Q: The target is V-type ATP synthase subunit F from a Hydrogenedentes bacterium.

Target sequence: MPNVIALTRGQTSLQLSLAGVFVEETQTVDEAEKRLGELLETREARVIIVQEEYRTEFSEWFVERVRRHKGLPLIVYCPAFEEEDSNVDAYLTAVLKPAIGYEIRLE

Starting nanobody, numbered sequentially like the target: QVQLAESGGGLVQPGGSLRLSCSASGGTGSLVYMGWYRQAPGKQRELVASIVDLGIIITNYADSVKGRFTISRDNVEKRVYLEMNNLKPEDTAVYYCNAFFGVRQYWGQGTQVTVSS

In silico complex, binder last:
């Protein structure tokens, strides 16, 4: 099981894949909701990157489930990289790199 | 329009302390990442400390400041702080606040920190 899994689509999936992130491309919010729910249950991944558009489309009960989730995996919402003036490389370095390198101590 | 405002810089003797503050205004949405960079004369801008809120707080520090500097944030006030202790002449630089609102990166104007006898 990869430490980091992305649930994204389109150009965002391409950019993350080129950066070396394992992508399980999702075409619909329903696919993303189901898969994220499974990954939260198994807790085998360390970081799950989710297409930000899905956040606004998830059912209310699922949003609450994600909000209540504690510990690993960490959920990072990734904005669409389709905009010309987005700072993709800066965003990946500033936000994703610390999340990928984070270790939760089991003390 | 997003604005970042730094304060707390100044002149201090070696071994002294300063507390930098940065407030964010004008932005919408979640403020996930805030950080401090510094640029000394003749050198490139470097990361000093960063703080990311992903439901848990993750901090990072440059090796040169670990144990001496502490980053913290106030989510209610949308502020980030850098407590700098045991300051050394090599800490002399302009310190810049950095933040992301969504994918967009924003910078403050910088505040001068000078550590000199």
């Amino acid at each position: 099981m990869p430490n980091v899994i992305a649930l994204t689509r389109g150009q965002t999936s391409l950019q993350l894949s080129l950066a070396g992130v394992f992508v399980e491309e999702t075409q619909t919010v329903d696919e993303a909701e189901k898969r994220l729910g499974e990954l939260l249950e198994t807790r085998e991944a360390r970081v799950i990157i989710v297409q930000e558009e899905y956040r606004t489309e998830f059912s209310e009960w699922f949003v609450e489930r994600v909000r209540r989730h504690k510990g690993l995996p960490l959920i990072v919402y990734c904005p669409a990289f389709e905009e010309e003036d987005s700072n993709v490389d800066a965003y990946l370095t500033a936000v994703l790199k610390p999340a990928i390198g984070y270790e939760i101590r089991l003390e | 329009q997003v604005q970042l405002a730094e304060s707390g810089g100044g002149l201090v003797q070696p071994g002294g302390s300063l507390r930098l503050s940065c407030s964010a205004s004008g932005g919408t949405g979640s403020l996930v990442y805030m950080g401090w960079y510094r640029q000394a004369p003749g050198k490139q801008r470097e990361l000093v400390a960063s703080i990311v809120d992903l439901g848990i707080i993750i901090t990072n520090y440059a090796d040169s400041v670990k144990g001496r500097f502490t980053i913290s944030r106030d989510n209610v006030e949308k502020r980030v702080y850098l407590e700098m202790n045991n300051l050394k002449p090599e800490d002399t630089a302009v310190y810049y606040c950095n933040a992301f609102f969504g994918v967009r990166q924003y910078w403050g104007q910088g505040t001068q920190v000078t550590v000199s006898s």

A: All structures and binding outcomes here come from computer prediction, not measurement.

Q: What does the binder change I58->V in CDR2 do? The isoleucine rests against target Y102.

A: The mutant ranks better and becomes the running best. Valine only grazes target P98 and A99, and binder I56 leaves target L74 and Y102. However, binder S30 gains a hydrogen bond to target E52, and binder Y33 and L54 reach target V95. The shorter side chain may let the loops settle differently.

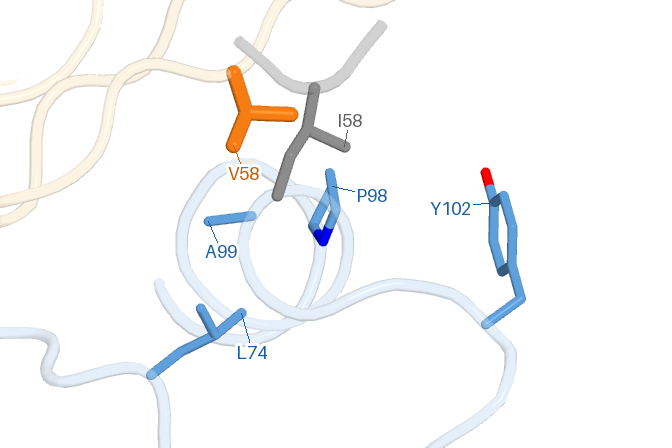
Binder I58->V near target P98, A99 and Y102, with the old side chain gray, the new one orange and target residues blue. Throughout, dashed lines are the polar contacts of just the one model drawn; the description keeps to bonds found in a majority of the models.

Q: And V52->I, where the CDR2 valine just brushes target V95 and A99?

A: Predicted binding is improved, and the change stays. Isoleucine sits against target V95, P98 and A99, so its extra carbon probably fills a gap beside this hydrophobic helix.

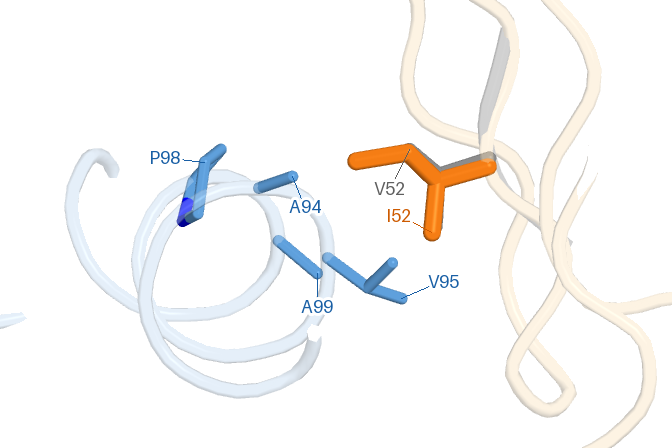
Binder V52->I with target V95, P98 and A99.

Q: What about V32->P, I56->T and F100->V together? V32 in CDR1 grazes target Y91 and V95, I56 meets target V76, and F100 in CDR3 covers target A90, Y91, A94 and V95.

A: This is a far poorer predicted binder, with no reliable placement on the target. Lost hydrophobic surface or a loop strained by proline could be responsible, but the three changes cannot be separated.

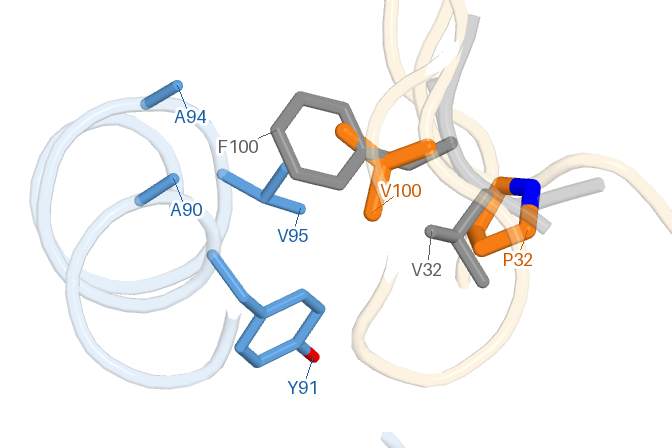
Binder F100->V and V32->P, overlaid on the earlier pose, with target A90, Y91, A94 and V95.

Q: Binder S30 in CDR1 hydrogen-bonds to target E52. How does S30->D fare?

A: It ranks worse. Aspartate forms a salt bridge with target R55 but also brings a negative charge close to target E52. That repulsion, replacing a hydrogen bond, likely outweighs the new pairing.

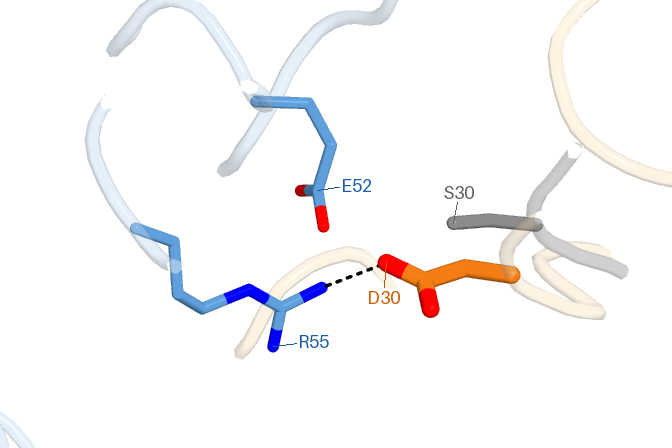
Binder S30->D with target E52 and R55.

Q: What comes of L54->F? This CDR2 leucine touches target V95 and L96, and its backbone hydrogen-bonds to that of target Y77.

A: The result is a predicted loss. The ring lies against target L74, V76 and A99, the backbone bond disappears, and binder I56 and V58 lose their contacts with target V76 and A99. The bulk seems to push the loop out of position.

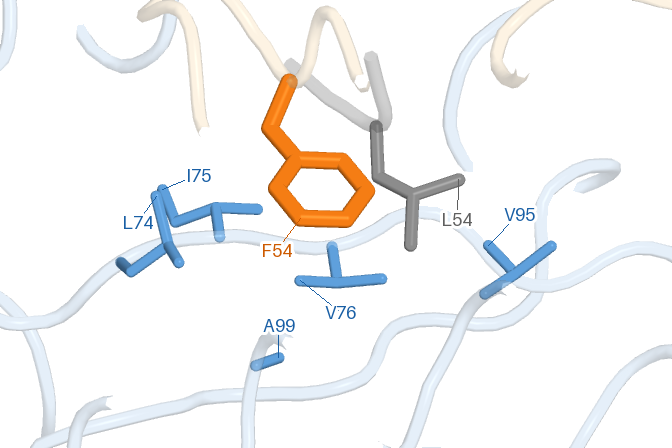
Binder L54->F, with the old binder overlaid on the new pose, near target L74, V76, V95 and A99.

Q: And L54->A, replacing that same leucine?

A: Predicted binding is greatly reduced. Alanine touches only target V76, and the backbone bond is gone here too. A methyl group is probably too small to anchor the loop between the target's strand and helix.

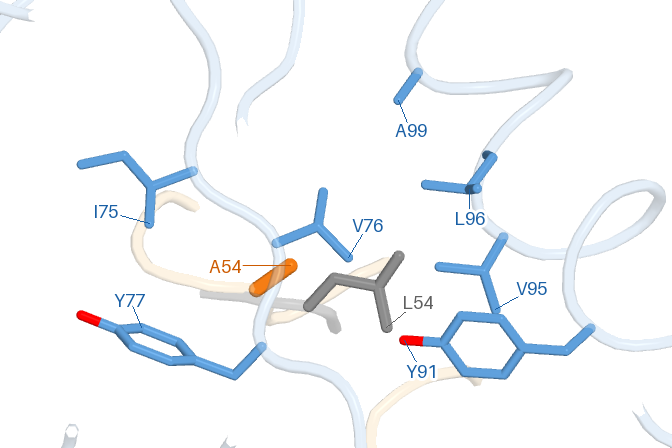
Binder L54->A with target V76, Y77, V95 and L96.

Q: How about I56->P, at the CDR2 isoleucine lying against target V76?

A: It ranks far worse. Proline meets target L74 instead, and binder I52 loses target A99. Its rigid ring may distort the turn in CDR2.

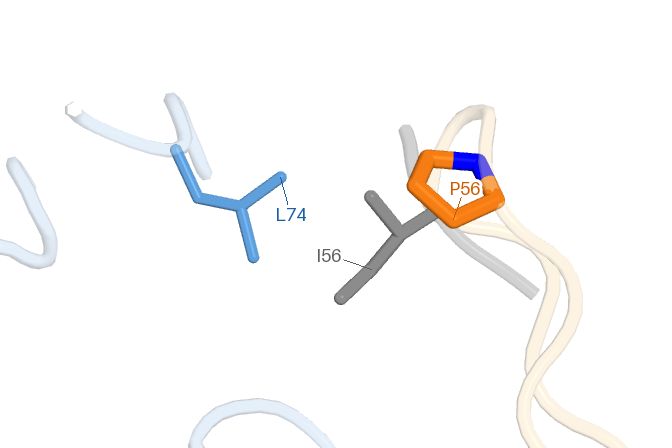
Binder I56->P, with the old binder overlaid on the new pose, beside target L74.

Q: Binder Y33 in CDR1 leans on target A94 and V95. What happens with Y33->K?

A: The mutant is a better predicted binder and takes over as the running best. Lysine keeps the contact with target V95 and hydrogen-bonds to the backbone of target A94. That bond may be what helps, although binder I52 slips off target A99.

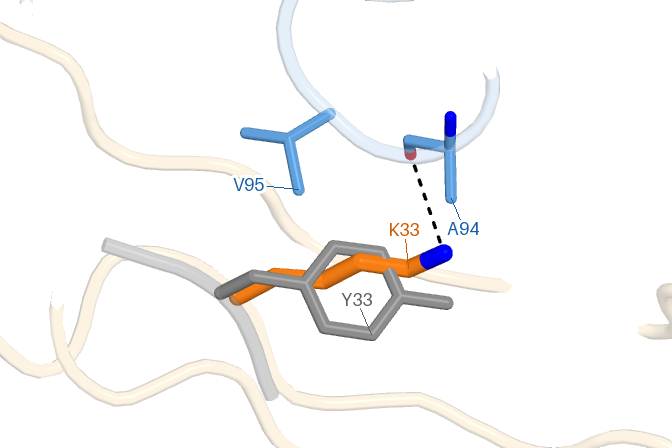
Binder Y33->K with target A94 and V95.

Q: What if S30->E, K33->L and G55->I are combined? S30 bonds to target E52, K33 holds target A94 and V95, and G55 in CDR2 skims target R55 and Y77.

A: The predicted loss is large, and the binding position is uncertain. Two side chains that made hydrogen bonds are replaced, and glutamate could repel target E52, but no single change can be blamed.

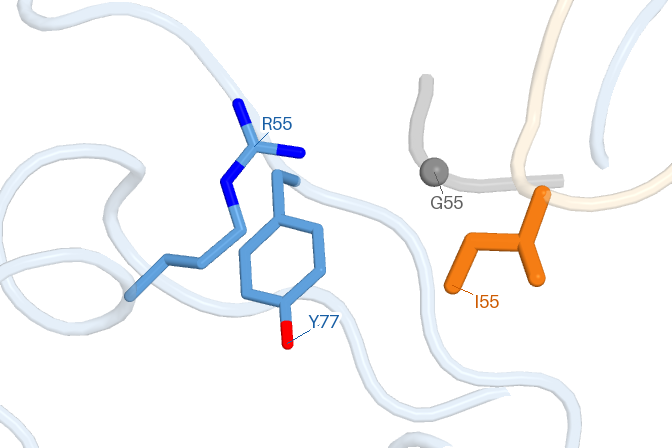
Binder G55->I, overlaid on the earlier pose, with target R55 and Y77.

Q: Binder I52 now contacts target V95 and P98. What does I52->L give?

A: It ranks far worse, without a dependable docking position. Leucine is the same size but branches farther from the backbone, which suggests that shape matters here.

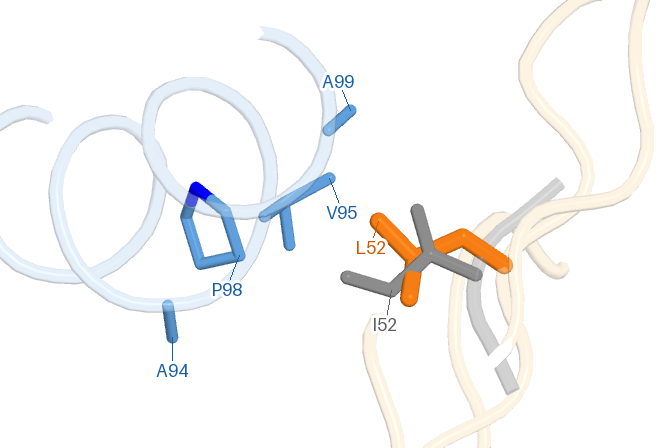
Binder I52->L with target A94, V95, P98 and A99.

Q: And I52->F, against the same two target residues?

A: Predicted binding is sharply reduced. Phenylalanine touches target V95, P98 and A99, so the contacts alone do not explain the drop. The ring may fit the space poorly.

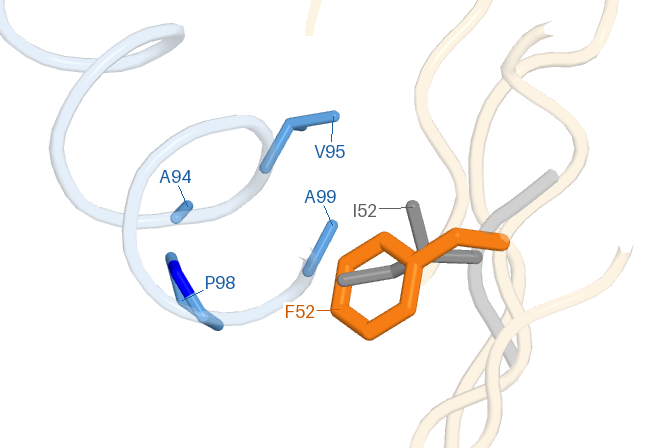
Binder I52->F with target V95, P98 and A99.

Q: What about G55->R alone, at the glycine that skims target R55 and Y77?

A: This is a poorer predicted binder, even though arginine lies along target V66, I75 and Y77 and hydrogen-bonds to the backbone of target V66. The turn may need glycine's backbone freedom more than added contacts.

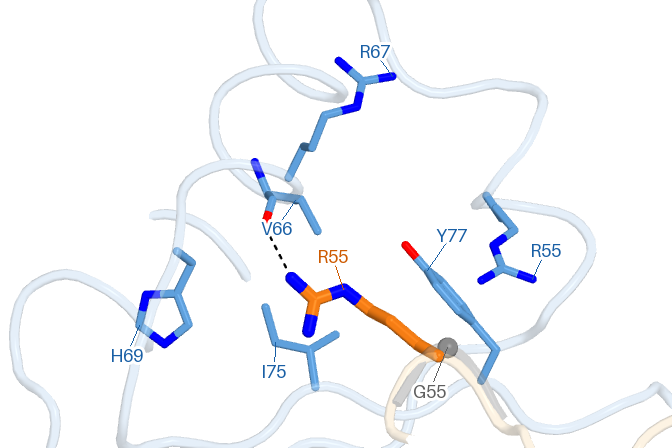
Binder G55->R with target V66, I75 and Y77.

Q: Binder F100 spans target A90, Y91, A94 and V95. How does F100->P do?

A: It ranks far worse, and no convincing complex emerges. Proline removes the broad aromatic surface and constrains the CDR3 backbone, and either could be costly.

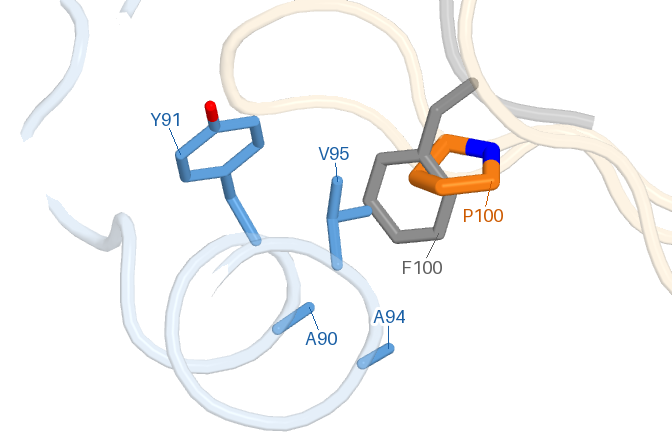
Binder F100->P, overlaid on the earlier pose, with target A90, Y91, A94 and V95.

Q: What follows from G29->S, K33->Y and G55->F? G29 in CDR1 has no lasting contact, K33 holds target A94 and V95, and G55 lies lightly by target R55 and Y77.

A: There is a large predicted loss. Serine makes no stable contact, tyrosine rests on target A94 and V95, and phenylalanine reaches target L74, V76, A99, I100 and E103. Binder I56 and V58 pick up target Y102, but the hydrogen bonds to target E52 and Y77 vanish, as does binder L54's contact with target V95. CDR2 appears displaced, possibly by the new ring, though that change is not isolated.

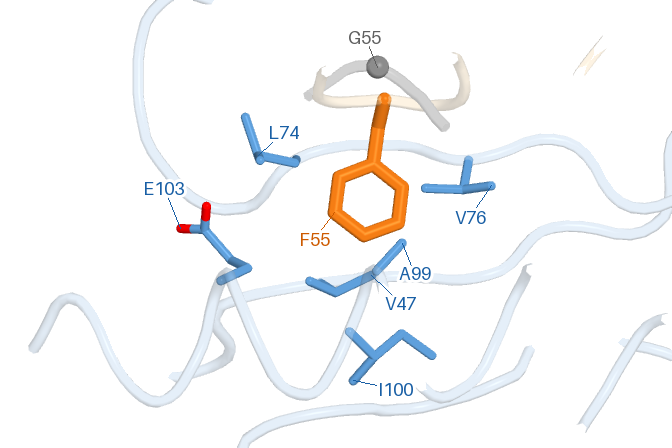
Binder G55->F, with the old binder overlaid on the new pose, near target L74, V76, A99, I100 and E103.

Q: And L54->I? The leucine currently touches target V76, V95 and L96, with its backbone bond to target Y77.

A: It brings a predicted gain and is carried forward. Isoleucine contacts target V76 and A99 and keeps the backbone bond, which phenylalanine and alanine both lost. Branching near the backbone favors extended strands, which may steady this pairing.

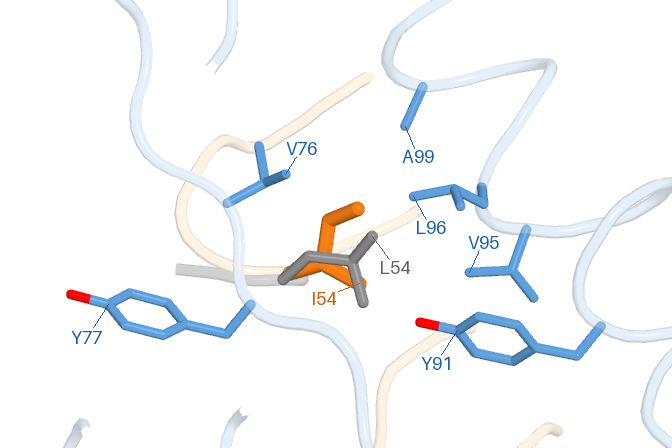
Binder L54->I with target V76, Y77 and A99.

Q: On this background, binder I52 touches target V95, P98 and A99. What does I52->L do here?

A: Again it ranks far worse, with no trustworthy placement. The repeat supports a preference for isoleucine's shape.

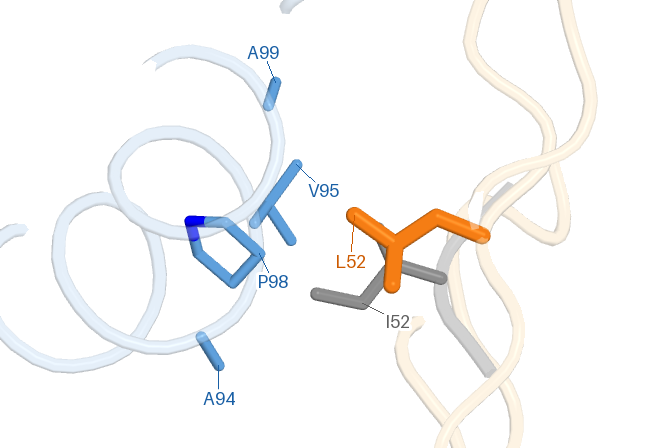
Binder I52->L with target V95, P98 and A99.

Q: How do K33->Y, I57->V and V103->W fare together? K33 holds target A94 and V95, I57 in CDR2 has no lasting contact, and V103 in CDR3 touches target P79, F81 and Y91.

A: Predicted binding is improved, making this the running best. Tyrosine lies on target A94 and V95, while valine stays clear of the target. Tryptophan nestles among target Q15, L16, C78, P79, F81, S86, V88 and Y91. It hydrogen-bonds to the backbone of target P79, and its own backbone pairs with that of target N87, although binder R104 loses its salt bridge to target D85. Filling this pocket is a plausible cause, but no mutant tests it alone.

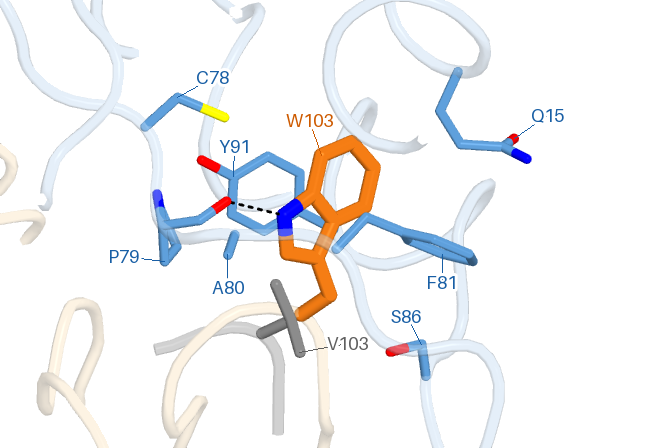
Binder V103->W with target Q15, C78, P79, F81, S86 and Y91.

Q: What about I52->F, G55->K and V58->L? I52 meets target V95, P98 and A99, G55 grazes target R55, I75 and Y77, and V58 touches target A99.

A: The mutant is a much poorer predicted binder. Phenylalanine contacts target A94, V95 and P98, lysine only brushes target V66, H69 and I75, and leucine moves to target Y102. Binder V32, I54 and I56 lose, respectively, target V95, the backbone bond to target Y77, and target V76. Crowding in CDR2 is likely, consistent with the earlier single changes at 52 and 55.

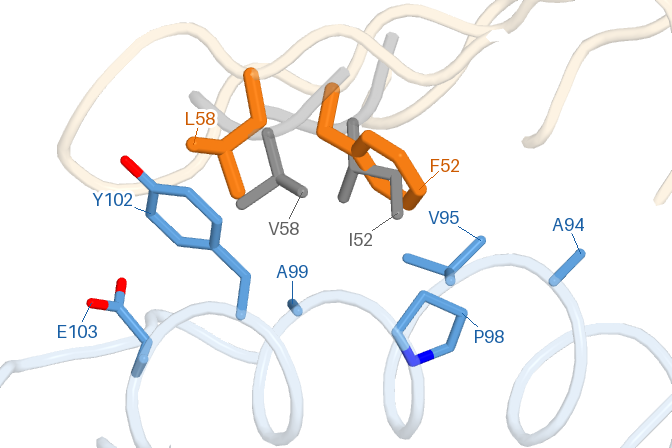
Binder I52->F and V58->L with target A94, V95, P98 and Y102.

Q: Which design is best overall?

A: It is the one carrying V52->I, L54->I, I57->V, I58->V and V103->W, with tyrosine restored at 33. It ranks far better than the start, and its interface is predicted with confidence.

Final sequence: QVQLAESGGGLVQPGGSLRLSCSASGGTGSLVYMGWYRQAPGKQRELVASIIDIGIVVTNYADSVKGRFTISRDNVEKRVYLEMNNLKPEDTAVYYCNAFFGWRQYWGQGTQVTVSS

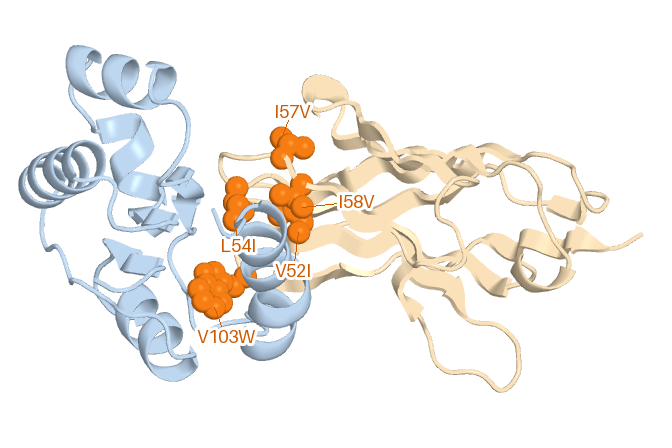
The final complex, with the target pale blue, the binder pale orange and side chains that differ from the start as orange spheres.

Q: What does this target want from a binder?

A: The predictions favor hydrophobic cover of the target helix around A94, V95, P98 and A99, supplied by binder V32, I52, V58 and F100, with tyrosine or lysine at 33. Along the target strand, they favor binder I54 and I56 against V76, keeping the backbone bond to Y77. Neutral binder S30 suits target E52. Binder W103 fills the pocket around target P79, F81 and Y91, though its individual benefit is inferred, and binder R104 pairs with target E82.

They disfavor a negative charge at binder position 30, leucine or phenylalanine at 52, alanine or phenylalanine at 54, large replacements for G55, and proline at 56 or 100. In CDR2, a close fit appears to matter more than extra contacts.